# Fitting a helical minibinder to a DUF4428 protein

The site on this DUF4428 domain-containing protein from Bombilactobacillus mellifer poses a mixed chemical problem. Greasy side chains, which favor burial, lie close to amides and positive charges, which need water or a polar partner. A 70-residue helical minibinder has to accommodate both.

Target sequence: MKQCILCHCRLGLVKFKSRAGWVCKQCYALVSLNYTQTITNLDWPQLQALYHQQTARQTLEPQEFVITRRINQYILLDDTHQLLCLPNNVKFSGAELAPEYFQYHMLRQSYLEQQTRTQASLVCKNIIVQLKFQDTATVQQRAIVLVPKPIDIHSLIYATQLKVAHQLLATLHQIATPS

Starting binder: QSVDELRQELVRLLHKMRRDGASEKLMKRGGRIIKKMVKRINPDDLEDVLDLVGWIVPKFYRYFLIHFAN

A model of the two together, with the target as the first chain:
């Protein structure tokens, strides 16, 4: 069983080779300096220095948003401050938006939205997770688009994205529930 | 071409897209690589690949789901 040399997590297909061994996706974000460099030619001392430097930098930055959970690129959560971040809220046909932050208590509803189409005798569906936020009098709606156009419901891509959509919904329902 | 070689090629291409911009030529090449991988990997591995793509090059992630998902 291969493990990340930095955090010791079990490794799947997405892993990154260095001169000192394999690095997982999460640690790669740190030691690649947010994907600005590769690690292929880095040895153990270099990797350790980068890892510690990046971990220390995160600790010393102002504590505006502390990532405690994330679901792929779709949402980041700060359970300490009860904040949700939509990091890449760019619609497939819209302008790119800056990251957006919402308090957990503002999240009123989240649900799966799908359109079905028959294409060449195949049942095809898209996948969108809708979020409704409300503070006081303002209602805001946002969409997480996992599959923009209907695709074959038996395809690997559909199965993969539907699983993530269900994970999103379960997490969003959990954080919206008063304790 | 092994799945490991496809992964390595994809990572190099993602860095090129992030550094130089995600041209249609590069995105088509990336799409073909992922489609080859899809034939040989499971849903958990595909989720990891798409997550990586989405973080490094969001434009390519969107392009792939529009043009290569069928």
């Amino acid at each position: 069983m291969k493990q990340c040399i930095l955090c010791h997590c079990r490794l799947g297909l997405v892993k990154f080779k260095s001169r000192a061994g394999w690095v997982c996706k999460q640690c790669y974000a740190l030691v690649s300096l947010n994907y600005t460099q590769t690690i292929t030619n880095l040895d153990w001392p270099q990797l350790q220095a980068l890892y510690h430097q990046q971990t220390a930098r995160q600790t010393l930055e102002p504590q505006e948003f502390v990532i405690t959970r994330r679901i792929n690129q779709y949402i980041l959560l700060d359970d300490t401050h009860q904040l949700l971040c939509l990091p890449n809220n760019v619609k497939f046909s819209g302008a790119e938006l800056a990251p957006e932050y919402f308090q957990y208590h503002m999240l009123r509803q989240s649900y799966l939205e799908q359109q079905t189409r028959t294409q060449a005798s195949l049942v095809c569906k898209n996948i969108i997770v809708q979020l409704k936020f409300q503070d006081t009098a303002t209602v805001q709606q946002r969409a997480i688009v996992l599959v923009p156009k209907p695709i074959d419901i038996h395809s690997l891509i559909y199965a993969t994205q539907l699983k993530v959509a269900h994970q999103l919904l379960a997490t969003l329902h959990q954080i919206a529930t008063p304790s | 071409q092994s799945v490991d070689e496809l992964r390595q090629e994809l990572v190099r291409l993602l860095h090129k897209m992030r550094r130089d911009g995600a041209s249609e030529k590069l995105m088509k090449r990336g799409g073909r690589i992922i489609k080859k991988m899809v034939k040989r990997i499971n849903p958990d591995d595909l989720e990891d690949v798409l997550d990586l793509v989405g973080w490094i090059v969001p434009k390519f992630y969107r392009y792939f789901l529009i043009h290569f998902a069928n």

All structures and binding effects described here come from computation, not measurement. Every mutation is in the binder, and each mutant is built from the running best and compared with it.

## 1. D44→L

D44, in the binder's third helix, forms a salt bridge with target K163. The leucine mutant is expected to be a weaker binder. L44 only grazes K163, which pairs with binder E47 instead, and binder R7 loses its hydrogen bond to the backbone of target L13. A hydrocarbon probably makes a poor partner for this lysine.

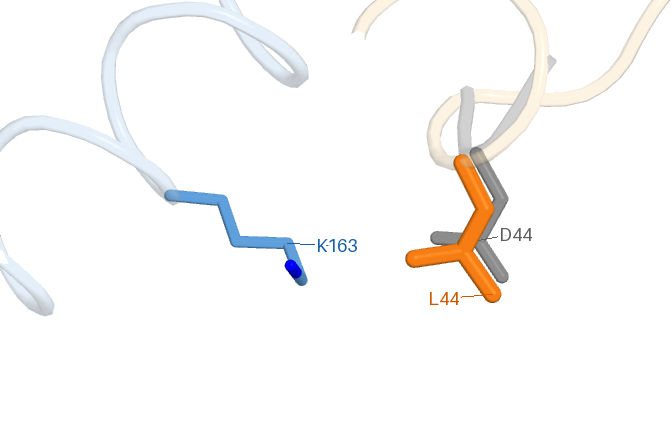
D44→L beside target K163, with the old side chain gray, the new one orange and target residues blue. In every panel, a dashed line is a polar contact in that particular model; some don't hold up in repeat predictions, and the text doesn't count them.

## 2. I41→L, P43→K, L46→N, P58→E

Loop residue I41 touches target L13. In helix 3, P43 rests on target L156, and L46 on L156, I157 and T160. P58, in helix 4, has no lasting contact. Together the mutations are expected to reduce affinity sharply, and no reliable pose emerges. Putting an amide against the hydrophobic patch is one plausible cause, but it is not isolated.

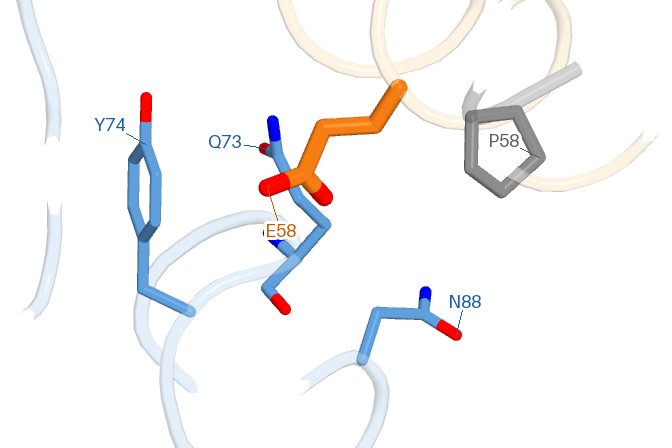
P58→E overlaid on the earlier pose, near target Q73, Y74 and N88.

## 3. R18→E

R18, in helix 1, hydrogen-bonds to the backbone of target N34 and leans on Y35. With glutamate here, the modelled interaction gets much weaker, and the binder cannot be placed with confidence. This mutation suffices on its own, perhaps because the position needs a positive charge.

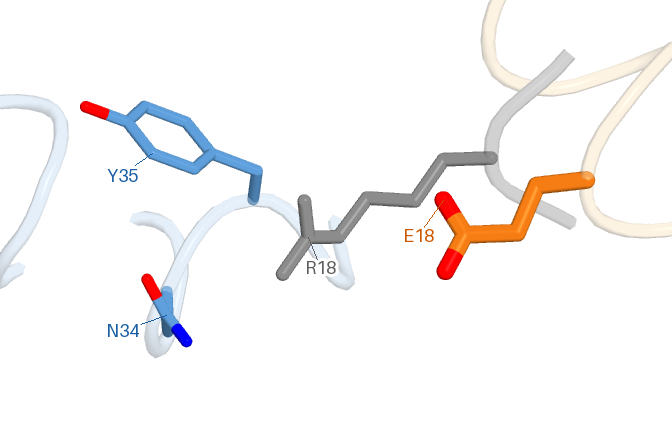
R18→E overlaid on the earlier pose, with target N34 and Y35.

## 4. V3→I, R18→L, L50→V, N70→T

V3, in helix 1, touches target L13, while R18 meets N34 and Y35. L50, in helix 3, skims target Q73 and Q161, and the terminal N70 touches I151. This combination is expected to hurt badly, leaving the pose uncertain. Losing the charge at 18 may contribute, though the other mutations could too.

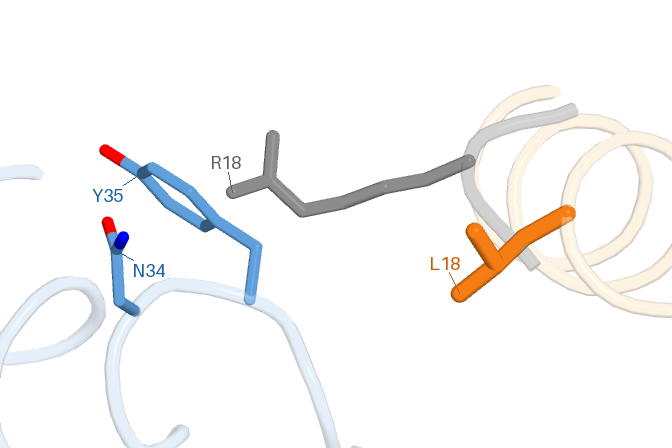
R18→L beside target N34 and Y35, superimposed on the earlier pose.

## 5. Y61→F, L65→M

In helix 4, Y61 hydrogen-bonds to target Q73, Y74 and Q161, and L65 lies against F92 and P148. Predicted affinity is about the same, and the running best stays. The binder adopts a different pose, in which neither new residue keeps a consistent contact, so the tie says little about either side chain in the original arrangement.

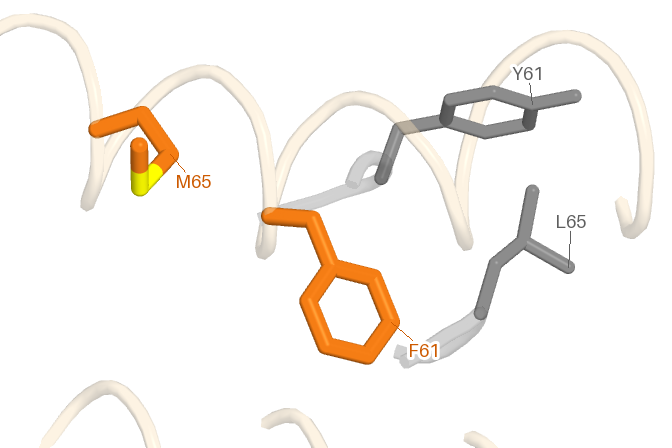
Y61→F and L65→M, with the old binder overlaid on the new pose and no target residue near enough to draw.

## 6. H15→S, E47→Q, D51→N, Y61→Q

H15, in helix 1, engages target Y28, Y35 and T38. In helix 3, E47 contacts target N72 and V164, while D51 forms salt bridges with K25 and R70. Y61 bonds to target Q73, Y74 and Q161. The mutant is expected to be a far weaker binder and has no dependable pose. Neutralizing D51 could be costly, but another acid and two rings disappear with it.

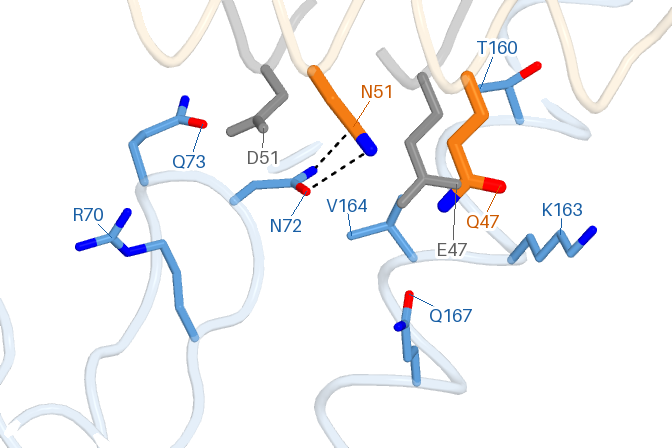
E47→Q and D51→N among target residues including R70, N72, Q73 and K163.

## 7. D45→E, D51→W

D45, in helix 3, touches target L13, and D51 pairs with K25 and R70. The modelled interaction gets far weaker. E45 keeps the L13 contact, whereas W51 lies against target K25 and N72 without the salt bridges. Binder W55 also loses target N72, and binder I66 loses F92. Replacing an acid with a bulky ring between positive charges is the likelier cause.

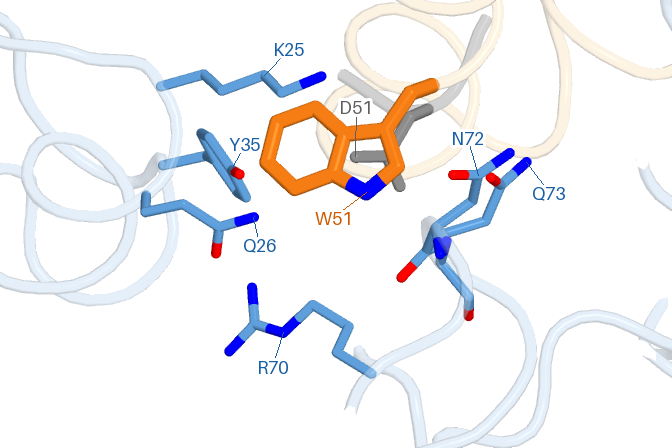
D51→W near target K25, Y35, R70, N72 and Q73.

## 8. L52→Y, A69→T

L52, in helix 3, nestles against target V14 and F16, and A69, in the closing loop, against I151 and I157. The pair is expected to reduce affinity. T69 retains its partners, but Y52 only brushes V14. Binder R7 lets go of target L13, and binder D51 loses its hydrogen bond to the Q73 backbone. Tyrosine may fit poorly where leucine sat, although threonine could share the blame.

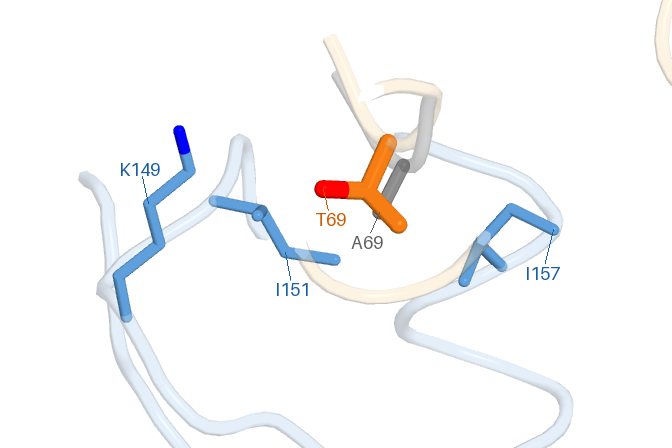
A69→T with target K149, I151 and I157, the old binder overlaid on the new pose.

## 9. R18→I, P43→W

R18 contacts target N34 and Y35, and P43 contacts L156. These mutations are expected to hurt severely, and no trustworthy pose results. This again fits a need for positive charge at 18, but the large tryptophan could also interfere.

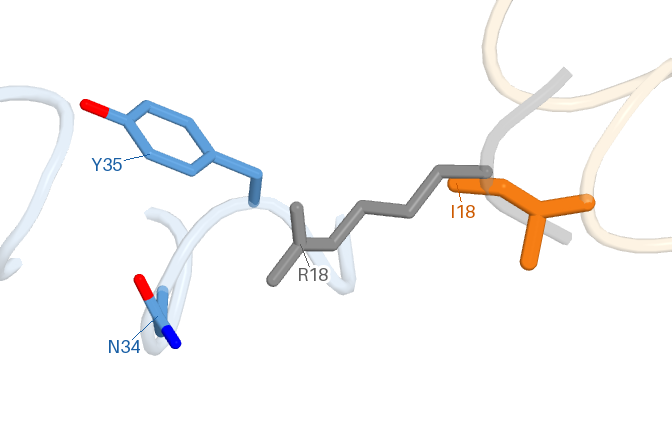
R18→I overlaid on the earlier pose, next to target N34 and Y35.

## 10. E47→S, L65→M

E47 hydrogen-bonds to target N72 and touches V164, while L65 meets F92 and P148. This mutant is expected to be a stronger binder and becomes the running best. S47 preserves the N72 bond, and M65 extends its reach to target V147 and Q161. Binder Y61 gains contact with target F92, and binder R62 bonds to the N89 backbone. Flexible methionine may fill this space better, but its effect cannot be separated from serine's.

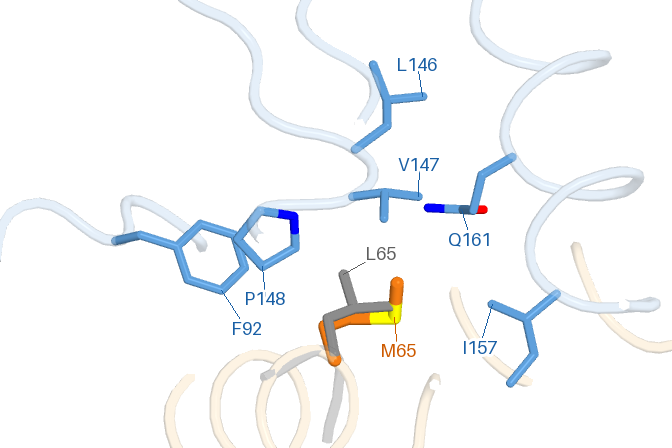
L65→M amid target F92, L146, V147, P148, I157 and Q161.

## 11. F68→M

F68, in helix 4, makes only glancing contact with target I157. Methionine here is expected to enhance affinity, and it is carried forward. M68 has no persistent contact with the target, so the contacts do not explain the gain.

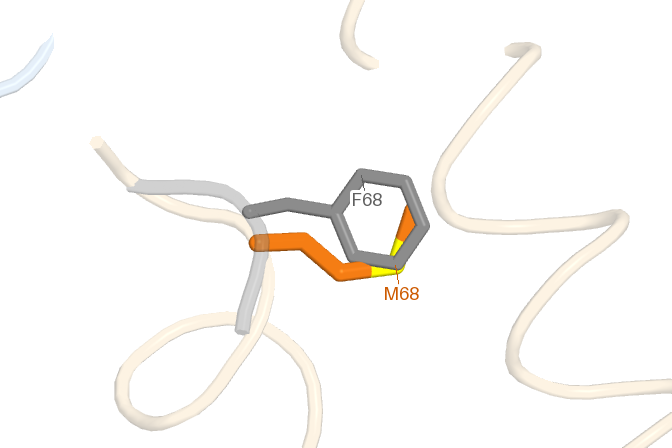
F68→M, with no target residue close enough to be drawn.

## 12. N42→L, D45→N, L52→M, A69→R

Loop residue N42 grazes target L156, D45 touches L13, L52 meets V14 and F16, and A69 rests on I157. With these mutations the modelled interaction gets much weaker. L42, N45 and M52 make no lasting contacts, and R69 merely skims target I151. Binder M68 moves against target I151 and I157, while binder R7 and R62 lose contacts. Lost hydrophobic packing probably contributes, with no single mutation singled out.

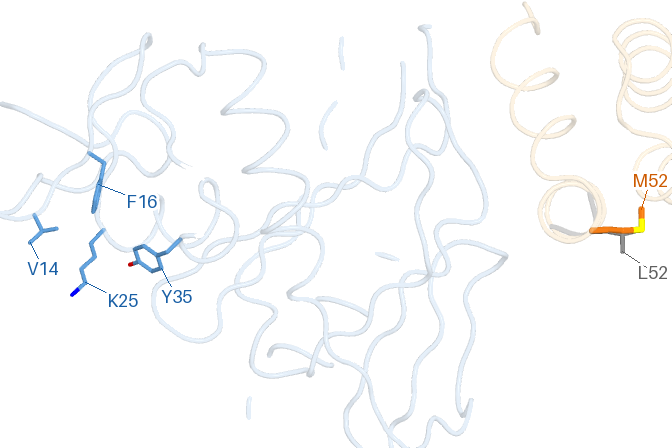
L52→M near target V14, F16, K25 and Y35.

## 13. Y61→H

Y61 now lies against target Q73, V90 and F92 and hydrogen-bonds to Y74 and Q161. Histidine is expected to leave affinity essentially unchanged, so the running best keeps tyrosine. H61 bonds to target Q73. Binder L50, M65 and I66 gain contacts with target T160, I157 and P148 respectively, while binder P43, S47 and D51 give some up. The gains and losses seem to balance.

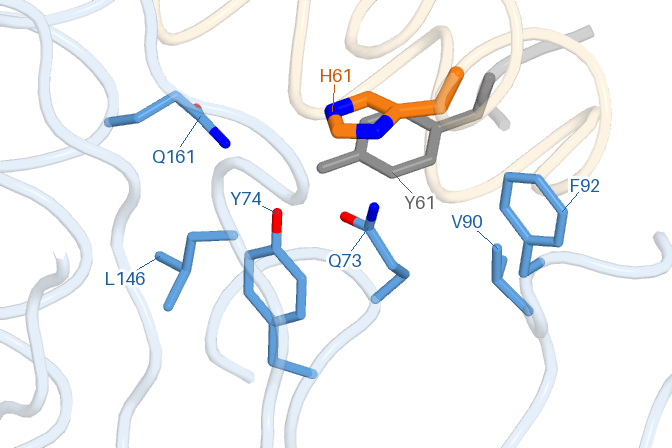
Y61→H with target Q73, Y74, V90, F92, L146 and Q161.

## 14. D44→S, D51→L, F64→H, M65→Q

D44 pairs with target K163, and D51 with K25 and R70. In helix 4, F64 covers target I157, and M65 touches F92, V147, P148 and Q161. The set is expected to reduce affinity drastically, and the binder's placement becomes unreliable. It removes salt-bridging acids and makes hydrophobic contacts polar, and either could account for the loss.

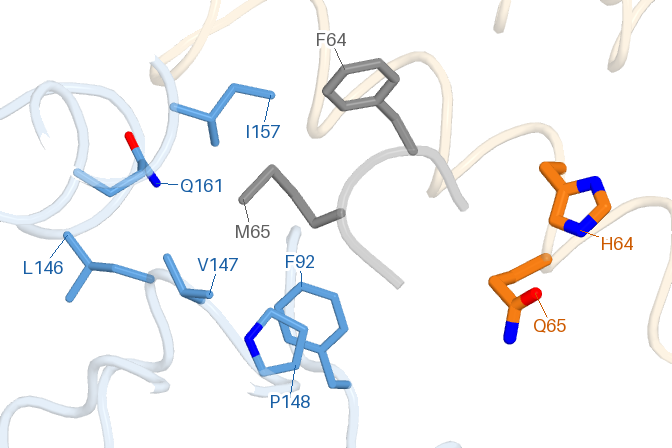
F64→H and M65→Q overlaid on the earlier pose, near target F92, P148, I157 and Q161.

## 15. L50→K

L50 lies at the fringe of the interface, just reaching target Q73 and Q161. The lysine mutant is expected to be a much weaker binder, with no well-defined pose. Such light contacts do not explain this. Leucine may support the binder's own fold, or a positive charge may be unwelcome near the target's basic residues.

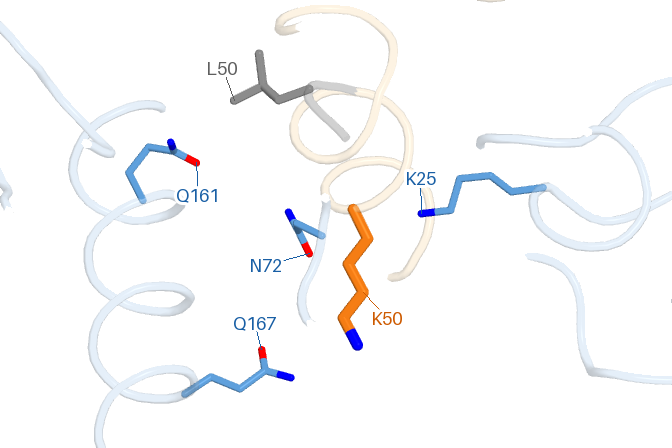
L50→K superimposed on the earlier pose, with target K25, N72, Q161 and Q167.

## 16. R18→K, P43→E, Y61→H, I66→E

R18 contacts target N34 and Y35, and P43 contacts L156 and T160. Y61 sits among target Q73, Y74, V90, F92 and Q161, and I66, in helix 4, touches F92 and K149. Together these mutations are expected to help, and all are carried forward.

K18 keeps the positive charge without a lasting target contact, which suggests that arginine's specific contacts are dispensable. E43 lies against target A159 and T160, H61 bonds to Q73, and E66 touches P148 and K149. Binder M65 gains target I157 and A69 regains I151, while binder S47 and D51 lose hydrogen bonds. The new acids may suit the nearby lysines, though neither forms a salt bridge. Y61→H was neutral alone, so the gain probably involves the others.

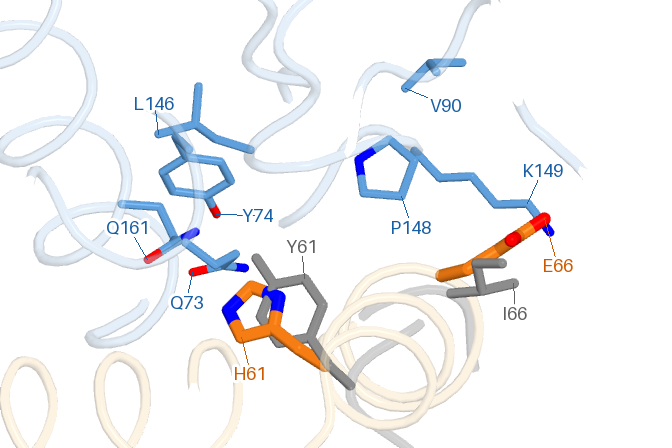
Y61→H and I66→E near target Q73, Y74, P148, K149 and Q161.

## 17. L50→V, A69→M

L50 lightly touches target T160 and Q161, and A69 fits against I151 and I157. The modelled interaction gets far weaker, and the pose is left unresolved. Valine favors helices less than leucine does, and methionine may crowd a space that suits alanine. Either could be responsible.

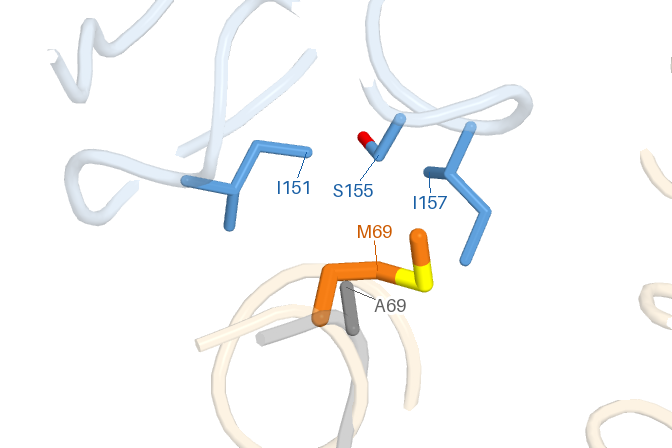
A69→M overlaid on the earlier pose, beside target I151, S155 and I157.

## The resulting design

The best design overall is mutant 16, carrying R18→K, P43→E, E47→S, Y61→H, L65→M, I66→E and F68→M. It is expected to be a far stronger binder than the start, and its interface is predicted with confidence.

Final binder: QSVDELRQELVRLLHKMKRDGASEKLMKRGGRIIKKMVKRINEDDLSDVLDLVGWIVPKFHRYFMEHMAN

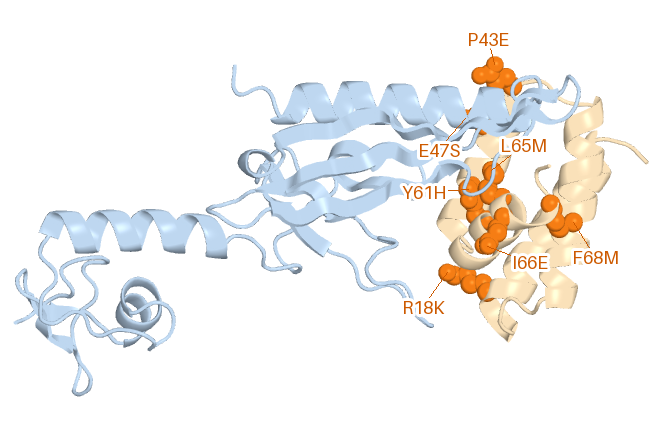
The whole final complex, target pale blue and binder pale orange, with side chains that differ from the start as orange spheres.

## What this target wants

The predictions favor hydrophobic cover for target P148, I151, L156 and I157, supplied by binder V38, L46, F64, M65 and a small A69. They also favor acids at binder 44 and 51, paired with target K163 and R70. Binder W55 lies across target R70, Q73 and L76, and a polar ring at 61, histidine or tyrosine, provides hydrogen bonding around Q73. Glutamates at 43 and 66 are accommodated at the edges. The starting contacts with target L13, V14, F16 and Y35 are not among those seen in the final interface.

Away from the main contacts, the predictions favor a basic residue at binder 18, leucine at 50 and methionine at 68. The clearest mutations to avoid are R18→E, D44→L and L50→K, each expected to hurt on its own. Replacing D51 or L52, enlarging A69, or making L46 or F64 polar also accompanies weaker predicted binding, though only ever in combination with other mutations.